User: What surface does this nanobody cover on its target, a thioredoxin-like fold domain-containing protein from Parapedobacter?

Target: MKRSFHYIGLVFAITILLFPEAQGQVKSIPIGELADSMRSQSKPALILITTEWCTYCQMQKAQLRKNADFQSASADFHFSEFDAETRDPIVFADTTYHFKNTGVSTGRHDLAYMLGNQHNRLAFPTWVLVNENLEIIFKYPGILKPSDLEALIGALRRDQTLKK

Starting nanobody: QVQLVESGGGLVQPGGSLRLSCAASGFSIGDYEMTWVRQAPGKGPEWIADIIGGLIFDRDDSTKGRFTISRDNAKNTLYLQMTSLKPEDTALYYCTAALYDPKTNELLKSYRGPGTQVTVSS

This is the structural model for those sequences.
Amino acid sequence: MKRSFHYIGLVFAITILLFPEAQGQVKSIPIGELADSMRSQSKPALILITTEWCTYCQMQKAQLRKNADFQSASADFHFSEFDAETRDPIVFADTTYHFKNTGVSTGRHDLAYMLGNQHNRLAFPTWVLVNENLEIIFKYPGILKPSDLEALIGALRRDQTLKK
Amino acid sequence: QVQLVESGGGLVQPGGSLRLSCAASGFSIGDYEMTWVRQAPGKGPEWIADIIGGLIFDRDDSTKGRFTISRDNAKNTLYLQMTSLKPEDTALYYCTAALYDPKTNELLKSYRGPGTQVTVSS
Repeated sequence: MKRSFHYIGLVFAITILLFPEAQGQVKSIPIGELADSMRSQSKPALILITTEWCTYCQMQKAQLRKNADFQSASADFHFSEFDAETRDPIVFADTTYHFKNTGVSTGRHDLAYMLGNQHNRLAFPTWVLVNENLEIIFKYPGILKPSDLEALIGALRRDQTLKK
Repeated sequence: QVQLVESGGGLVQPGGSLRLSCAASGFSIGDYEMTWVRQAPGKGPEWIADIIGGLIFDRDDSTKGRFTISRDNAKNTLYLQMTSLKPEDTALYYCTAALYDPKTNELLKSYRGPGTQVTVSS
């Protein structure tokens, strides 16, 4: 005596675990495009002024790649890694800046100096925060520790005066 | 018993200098966002500068380069060094302390001192 049971096929509701897309991952904007990006999306900009030979700059970049608080905050600011030895002319805030030779094979971009100089010196790395009017509201020569970055990001989210 | 007490104000001639102090008790200023604010009679508050996570933010273009915020965590004291003072710097100067939840960004605690008067006049 055979009992026939109809097996109801297992419906795999494949719940695609949509990990939140890392929509918050920070992308670097070329410095010459930064003003247009700020007009399109009105928020402050963080600029990291670097050189290719700078070891501390590479340490900072590696720390940024691993910093979840920084990466998740991409909606709160524009970000630009700016090589101070860039050779091309750059338009910034309706002014054209040029690379300036300081020796036979040495030099720096005048825009990097204008943004990042502290007491007539430009250190690497240097962090600069500009508001939506491209006014400098924060400048820090050196590496920002993860705790400093967390504090900076929190302040950007809370304080509308940083948006000036 | 939380307290912020400012001192160092007074009458000074144009071009002069003053150093304001904000002494805190009942909490560690190193854990807080510390701010100097000024308010002239009949005007709204003006945020001068703050220290957030060891970082200094200069909020007021008119005082940038003339006023310097600093703190000494061992003395639990915030400072404002003022130089090249102008008559328009005449105001009540006070400090604030704010603690935010780092995960939610909610304001957890906020304190303000009574202020110290700065008068810049010939």

Model: It covers a helix and a neighbouring strand. With each chain numbered sequentially, not by an antibody scheme, the binder's CDR2 loop lays Leu55 and Phe57 on a hydrophobic patch that includes target Phe138, Tyr140 and Leu152. Nearby, binder Arg59 pairs with target Asp159, while binder Glu33, Tyr100 and Asn105 gather around target Arg158. All structures here are computer models, and the effects on binding are predicted from them rather than measured.

User: What does tryptophan in place of Arg59 do to the binder?

Model: It is predicted to bind far worse, so the starting design remains the current lead. Arginine forms a salt bridge with target Asp159 and rests against Leu162. Tryptophan is bulky and cannot supply that charge, which may be the cause, but the variant cannot be placed reliably on the target.

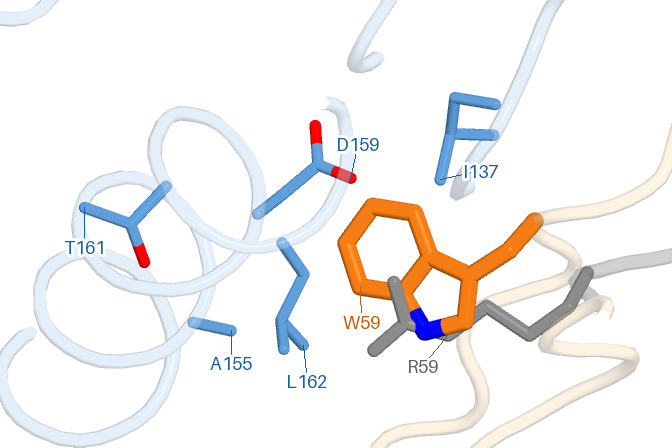
Tryptophan in place of binder Arg59, near target Asp159 and Leu162, with the old side chain gray, the new one orange and target residues blue. These views use one predicted model apiece and draw its polar contacts as dashes; the description keeps to bonds found in a majority of the models.

User: What about aspartate in place of Tyr100, with serine in place of Asn105?

Model: This is expected to be a much weaker binder, and neither change is kept. Both original residues lie against target Arg158, and the asparagine also hydrogen-bonds to it. Shorter side chains may leave that arginine poorly covered, though there is no dependable model of the complex and the two effects cannot be separated.

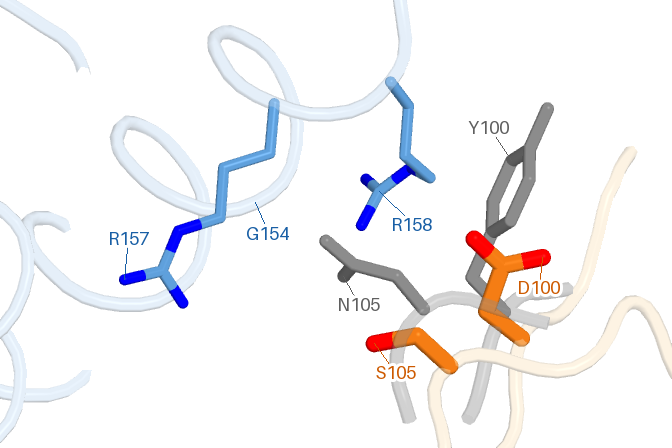
Aspartate in place of Tyr100 and serine in place of Asn105, overlaid on the earlier pose beside target Gly154, Arg157 and Arg158.

User: And arginine in place of Gly53?

Model: The modelled interface improves, making this the current lead. Glycine only grazes target Asp148 and Ala151. Arginine forms a salt bridge with Asp148, hydrogen-bonds to Ser147 and lies against Ser147 and Ala151, so it appears to suit this polar, acidic end of the helix. Elsewhere, binder Asn105 gains a hydrogen bond to the backbone of target Gly154, while binder Ile52 loses its packing with target Ala155.

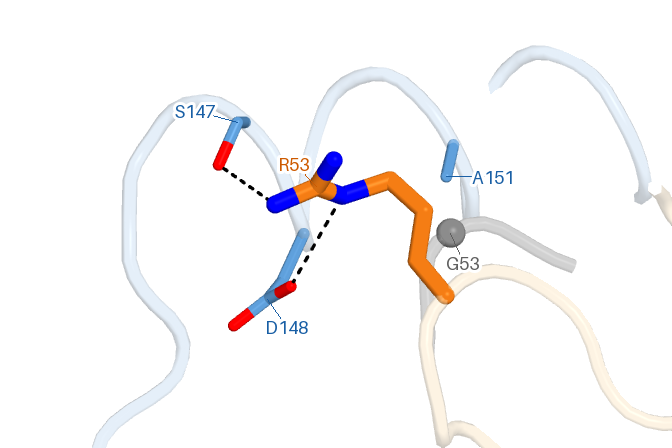
Arginine in place of Gly53, with target Ser147, Asp148 and Ala151.

User: How does asparagine in place of Ser28 fare alongside isoleucine in place of Phe57?

Model: The pair is predicted to bind worse and is set aside. Binder position 28 has no lasting target contact either way. Phe57 reaches target Leu129, Phe138 and Leu152, whereas isoleucine meets Leu162, and binder Leu55 loses target Phe138 and Asp148. Thinner coverage of the hydrophobic patch may outweigh the contacts gained by binder Ile52 and Arg59, although neither change is tested alone.

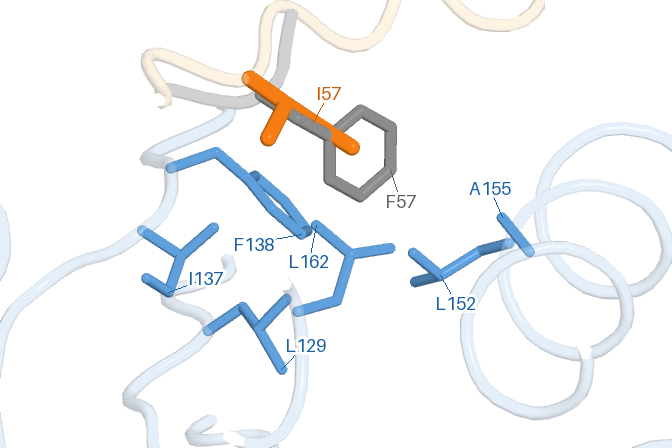
Isoleucine in place of Phe57, with target Leu129, Phe138, Leu152 and Leu162.

User: What follows from proline in place of Ile56 and tyrosine in place of Asn105?

Model: Predicted binding is far worse, so the current lead stands. Ile56 only brushes the target strand, while Asn105 hydrogen-bonds to target Gly154 and Arg158. Proline could distort CDR2, or tyrosine could crowd the helix, but with no trustworthy placement for the variant these remain guesses.

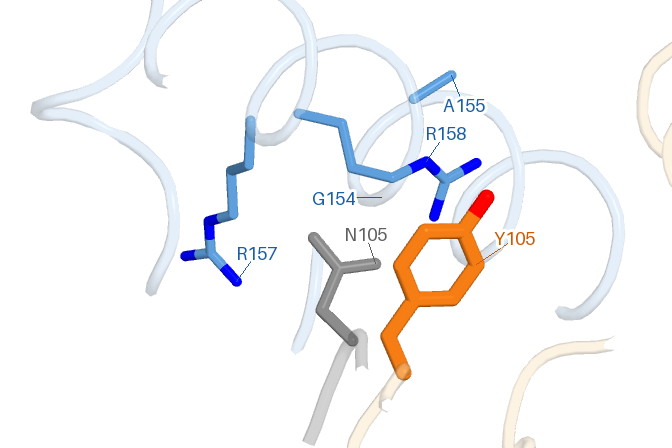
Tyrosine in place of Asn105, overlaid on the earlier pose near target Gly154, Arg157 and Arg158.

User: What about proline in place of Leu107?

Model: The modelled interface deteriorates sharply, and leucine stays. Neither residue keeps a contact with the target, yet the nanobody sits differently. Direct contacts do not explain this, though proline's restricted backbone might reshape CDR3.

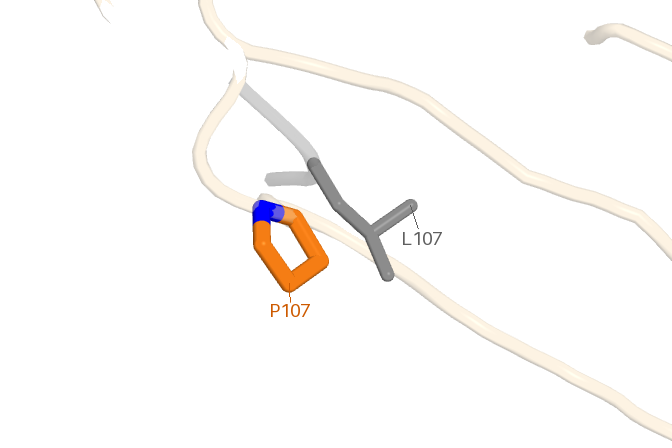
Proline in place of Leu107, with the old binder overlaid on the new pose.

User: And asparagine in place of Asp58?

Model: Predicted binding is about the same, and Asp58 is retained. Both versions hydrogen-bond to target Ile137 backbone to backbone, which probably explains why the side chain's charge matters little.

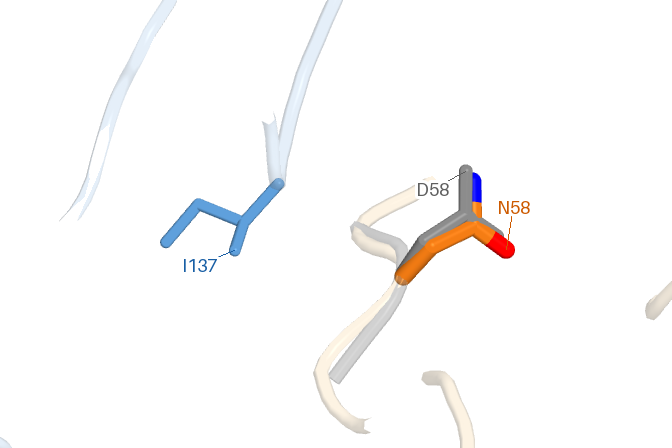
Asparagine in place of Asp58, beside target Ile137.

User: This round puts phenylalanine in place of Ile52. What happens?

Model: It is expected to be a far weaker binder and is dropped. Isoleucine lightly touches target Ala151, Ala155 and Arg158 on the helix. With phenylalanine, the nanobody shifts and the ring meets target Ile137 on the strand, suggesting that the original arrangement lacks room for it.

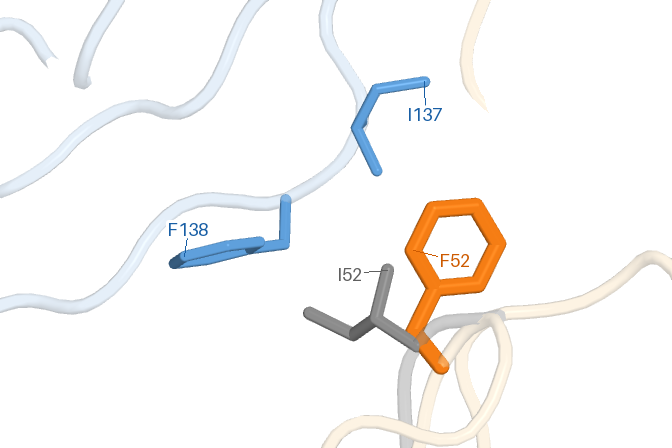
Phenylalanine in place of Ile52, near target Ile137 and Phe138, with the old binder overlaid on the new pose.

User: What about valine in place of Gly54, together with isoleucine in place of Phe57?

Model: The design is predicted to bind far better, and both changes join Arg53 in the current lead. Where glycine has no stable contact, valine nestles against target Tyr140 and Asp148. Position 57 again trades target Leu129, Phe138 and Leu152 for Leu162, but now binder Leu55 keeps Phe138 and exchanges Asp148 for Leu152.

Binder Ile52 gains contact with target Ala151, and binder Arg59 a hydrogen bond to target Thr161. Binder Asp58 loses its backbone bond, while binder Asp61 no longer sits near the like charge of target Glu135. Since Ile57 also appears in a losing pair, valine plausibly makes the difference, though the two may depend on each other.

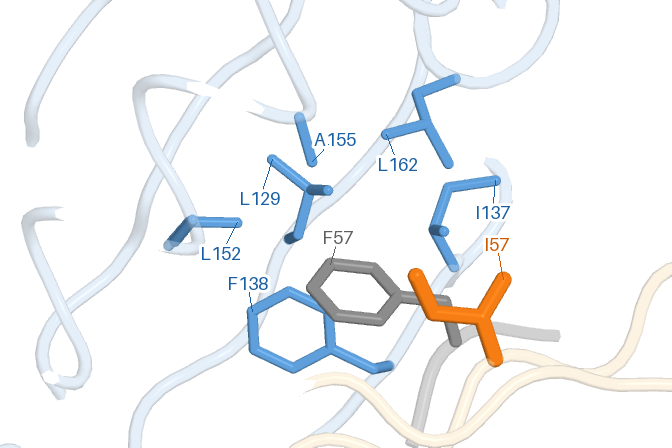
Isoleucine in place of Phe57, among target Leu129, Phe138, Leu152 and Leu162.

User: How does leucine in place of Tyr100 compare?

Model: The modelled interface deteriorates greatly, so tyrosine stays. Both side chains touch target Arg158, but an aromatic ring may suit arginine's flat, charged end better than leucine does. Contacts also disappear between binder Ile52 and target Ala151, and between binder Leu55 and target Tyr140.

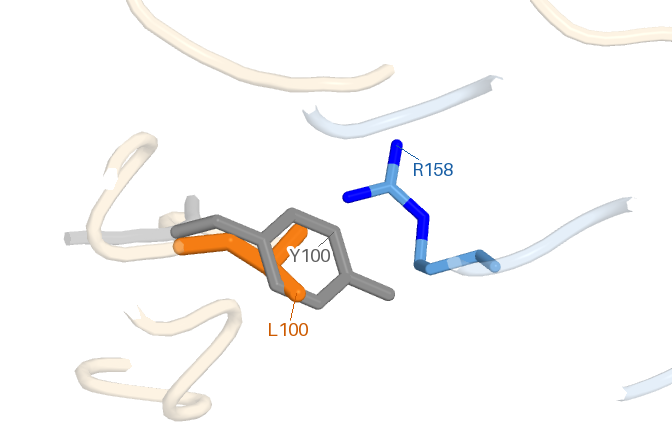
Leucine in place of Tyr100, beside target Arg158.

User: And tyrosine in place of Asp58, with histidine in place of Asn105?

Model: That is expected to be a weaker binder and is not carried forward. Position 58 only skims target Ile137 either way. Histidine still lies against target Gly154 and Arg158, but replaces asparagine's hydrogen bonds to them with one to Arg157. That may be a poor trade, although this round does not isolate it.

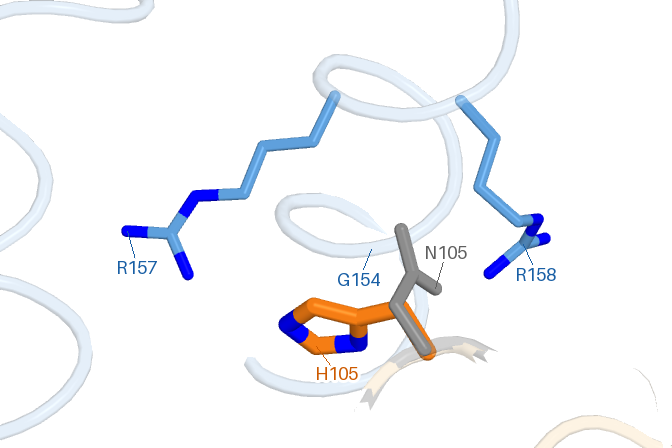
Histidine in place of Asn105, with target Gly154, Arg157 and Arg158.

User: What does tyrosine in place of Leu55 do?

Model: It is predicted to bind worse, so leucine remains. Tyrosine keeps target Phe138 and Leu152, adds Leu144 and Asp148, and hydrogen-bonds to the Asp148 backbone. However, it gives up target Tyr140, and binder Ile52 loses target Ala151. The larger ring seems to reach farther at the expense of fit.

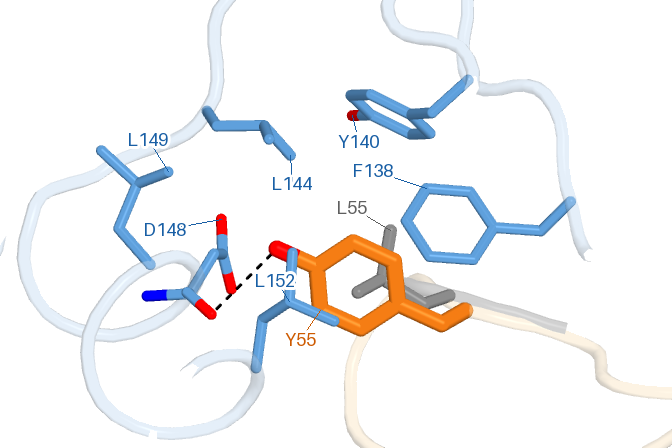
Tyrosine in place of Leu55, with target Phe138, Tyr140, Leu144, Asp148 and Leu152.

User: What about threonine in place of Ile56, plus isoleucine in place of Asn105?

Model: The modelled interface deteriorates, leaving the current lead unchanged. Position 56 stays at the fringe of target Ile137 and Phe138. Isoleucine at 105 rests against target Gly154, Arg157 and Arg158, but its side chain cannot hydrogen-bond. Losing asparagine's bonds is a likely cost, though threonine may contribute.

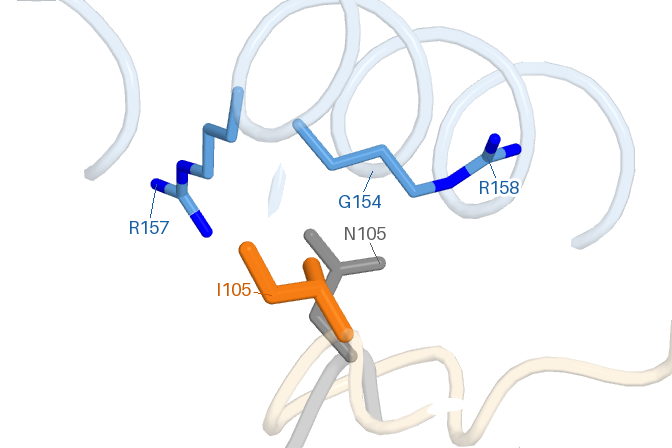
Isoleucine in place of Asn105, with target Gly154, Arg157 and Arg158.

User: And valine in place of Leu55, with tyrosine in place of Asp58?

Model: This is expected to bind about equally well, and neither change is adopted. Valine holds target Phe138 but loses Tyr140 and Leu152, while position 58 still hardly meets target Ile137. Binder Ile57 now reaches target Phe138, perhaps compensating for the shorter side chain.

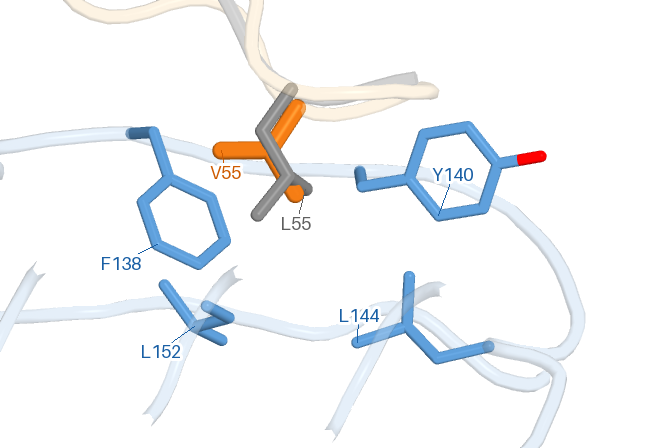
Valine in place of Leu55, with target Phe138, Tyr140 and Leu152.

User: What comes of glycine in place of Val54 and serine in place of Pro102?

Model: The result is predicted to bind much worse and is discarded. Glycine gives up valine's contacts with target Tyr140 and Asp148, and binder Arg53 loses its hydrogen bond to target Ser147. Binder Asp61 again approaches target Glu135, although binder Leu55 and Lys64 gain contacts. Serine, like proline, touches target Glu150. This supports a role for Val54, but losing proline could also loosen CDR3.

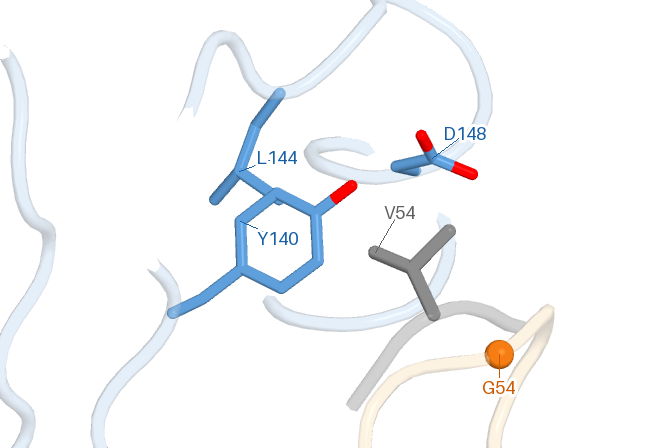
Glycine in place of Val54, near target Tyr140, Leu144 and Asp148.

User: How about lysine in place of Arg53?

Model: The modelled interface holds roughly level, and arginine stays. Lysine lies against target Asp148 and Ala151 without arginine's salt bridge or its hydrogen bond to Ser147, so those particular bonds seem dispensable.

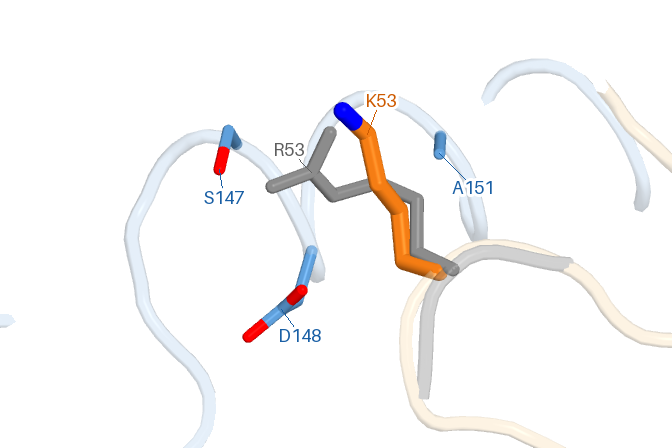
Lysine in place of Arg53, with target Ser147, Asp148 and Ala151.

User: And leucine in place of Arg53?

Model: It is expected to be a much weaker binder and is not kept. Leucine touches target Ser147, Asp148 and Ala151 but makes none of arginine's polar bonds. Covering a hydroxyl and a carboxylate with pure hydrocarbon probably displaces their water without offering anything in return.

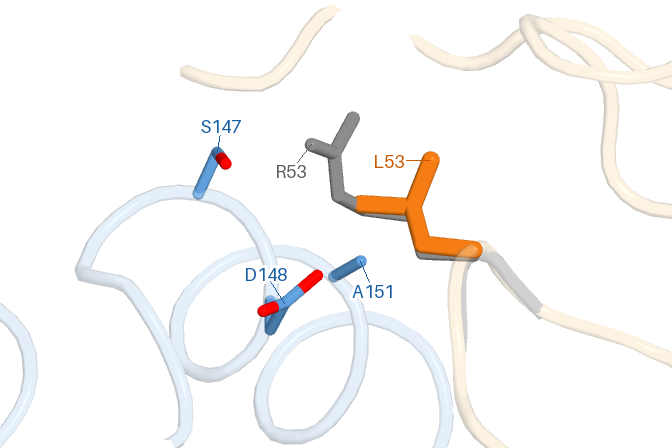
Leucine in place of Arg53, with target Ser147, Asp148 and Ala151.

User: What about threonine in place of Arg53?

Model: Predicted binding is essentially unchanged, so the current lead keeps arginine. Threonine touches target Asp148 and Ala151 and hydrogen-bonds to the aspartate, which binder Val54 no longer contacts. Taken with lysine and leucine, this suggests that polarity matters more here than positive charge.

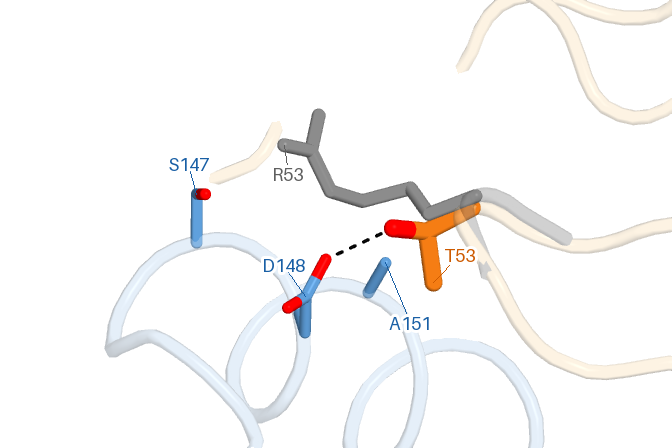
Threonine in place of Arg53, with target Ser147, Asp148 and Ala151.

User: Which design comes out best overall?

Model: The one with arginine in place of Gly53, valine in place of Gly54 and isoleucine in place of Phe57. It is predicted to bind far better than the starting nanobody, and its interface is modelled with confidence.

Final nanobody: QVQLVESGGGLVQPGGSLRLSCAASGFSIGDYEMTWVRQAPGKGPEWIADIIRVLIIDRDDSTKGRFTISRDNAKNTLYLQMTSLKPEDTALYYCTAALYDPKTNELLKSYRGPGTQVTVSS

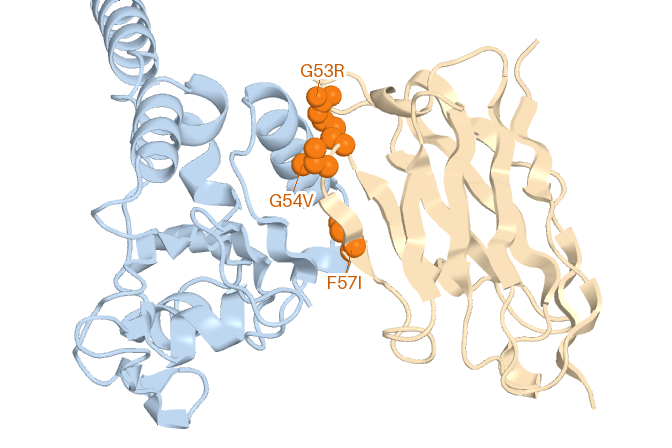
The whole final complex, with the target pale blue, the binder pale orange and the side chains that differ from the start as orange spheres.

User: So what does this target want from a binder?

Model: The predictions favor aliphatic CDR2 side chains over the hydrophobic patch: binder Val54 on target Tyr140, Leu55 across target Phe138, Tyr140 and Leu152, and Ile57 on target Leu162, the last favored only in company with Val54. Beside target Asp148, they favor a polar residue at binder position 53, whether arginine, lysine or threonine.

Farther along the helix, they favor keeping target Arg158 surrounded by the binder's aromatic Tyr100 and hydrogen-bonding Asn105, alongside an untested salt bridge from Glu33. They also favor binder Arg59 opposite target Asp159, while binder position 58 looks tolerant. The things to avoid in the binder, by these predictions, are bulky rings at 52, 55 and 59, leucine at 53 or 100, and proline at 107, even though that position has no steady contact with the target.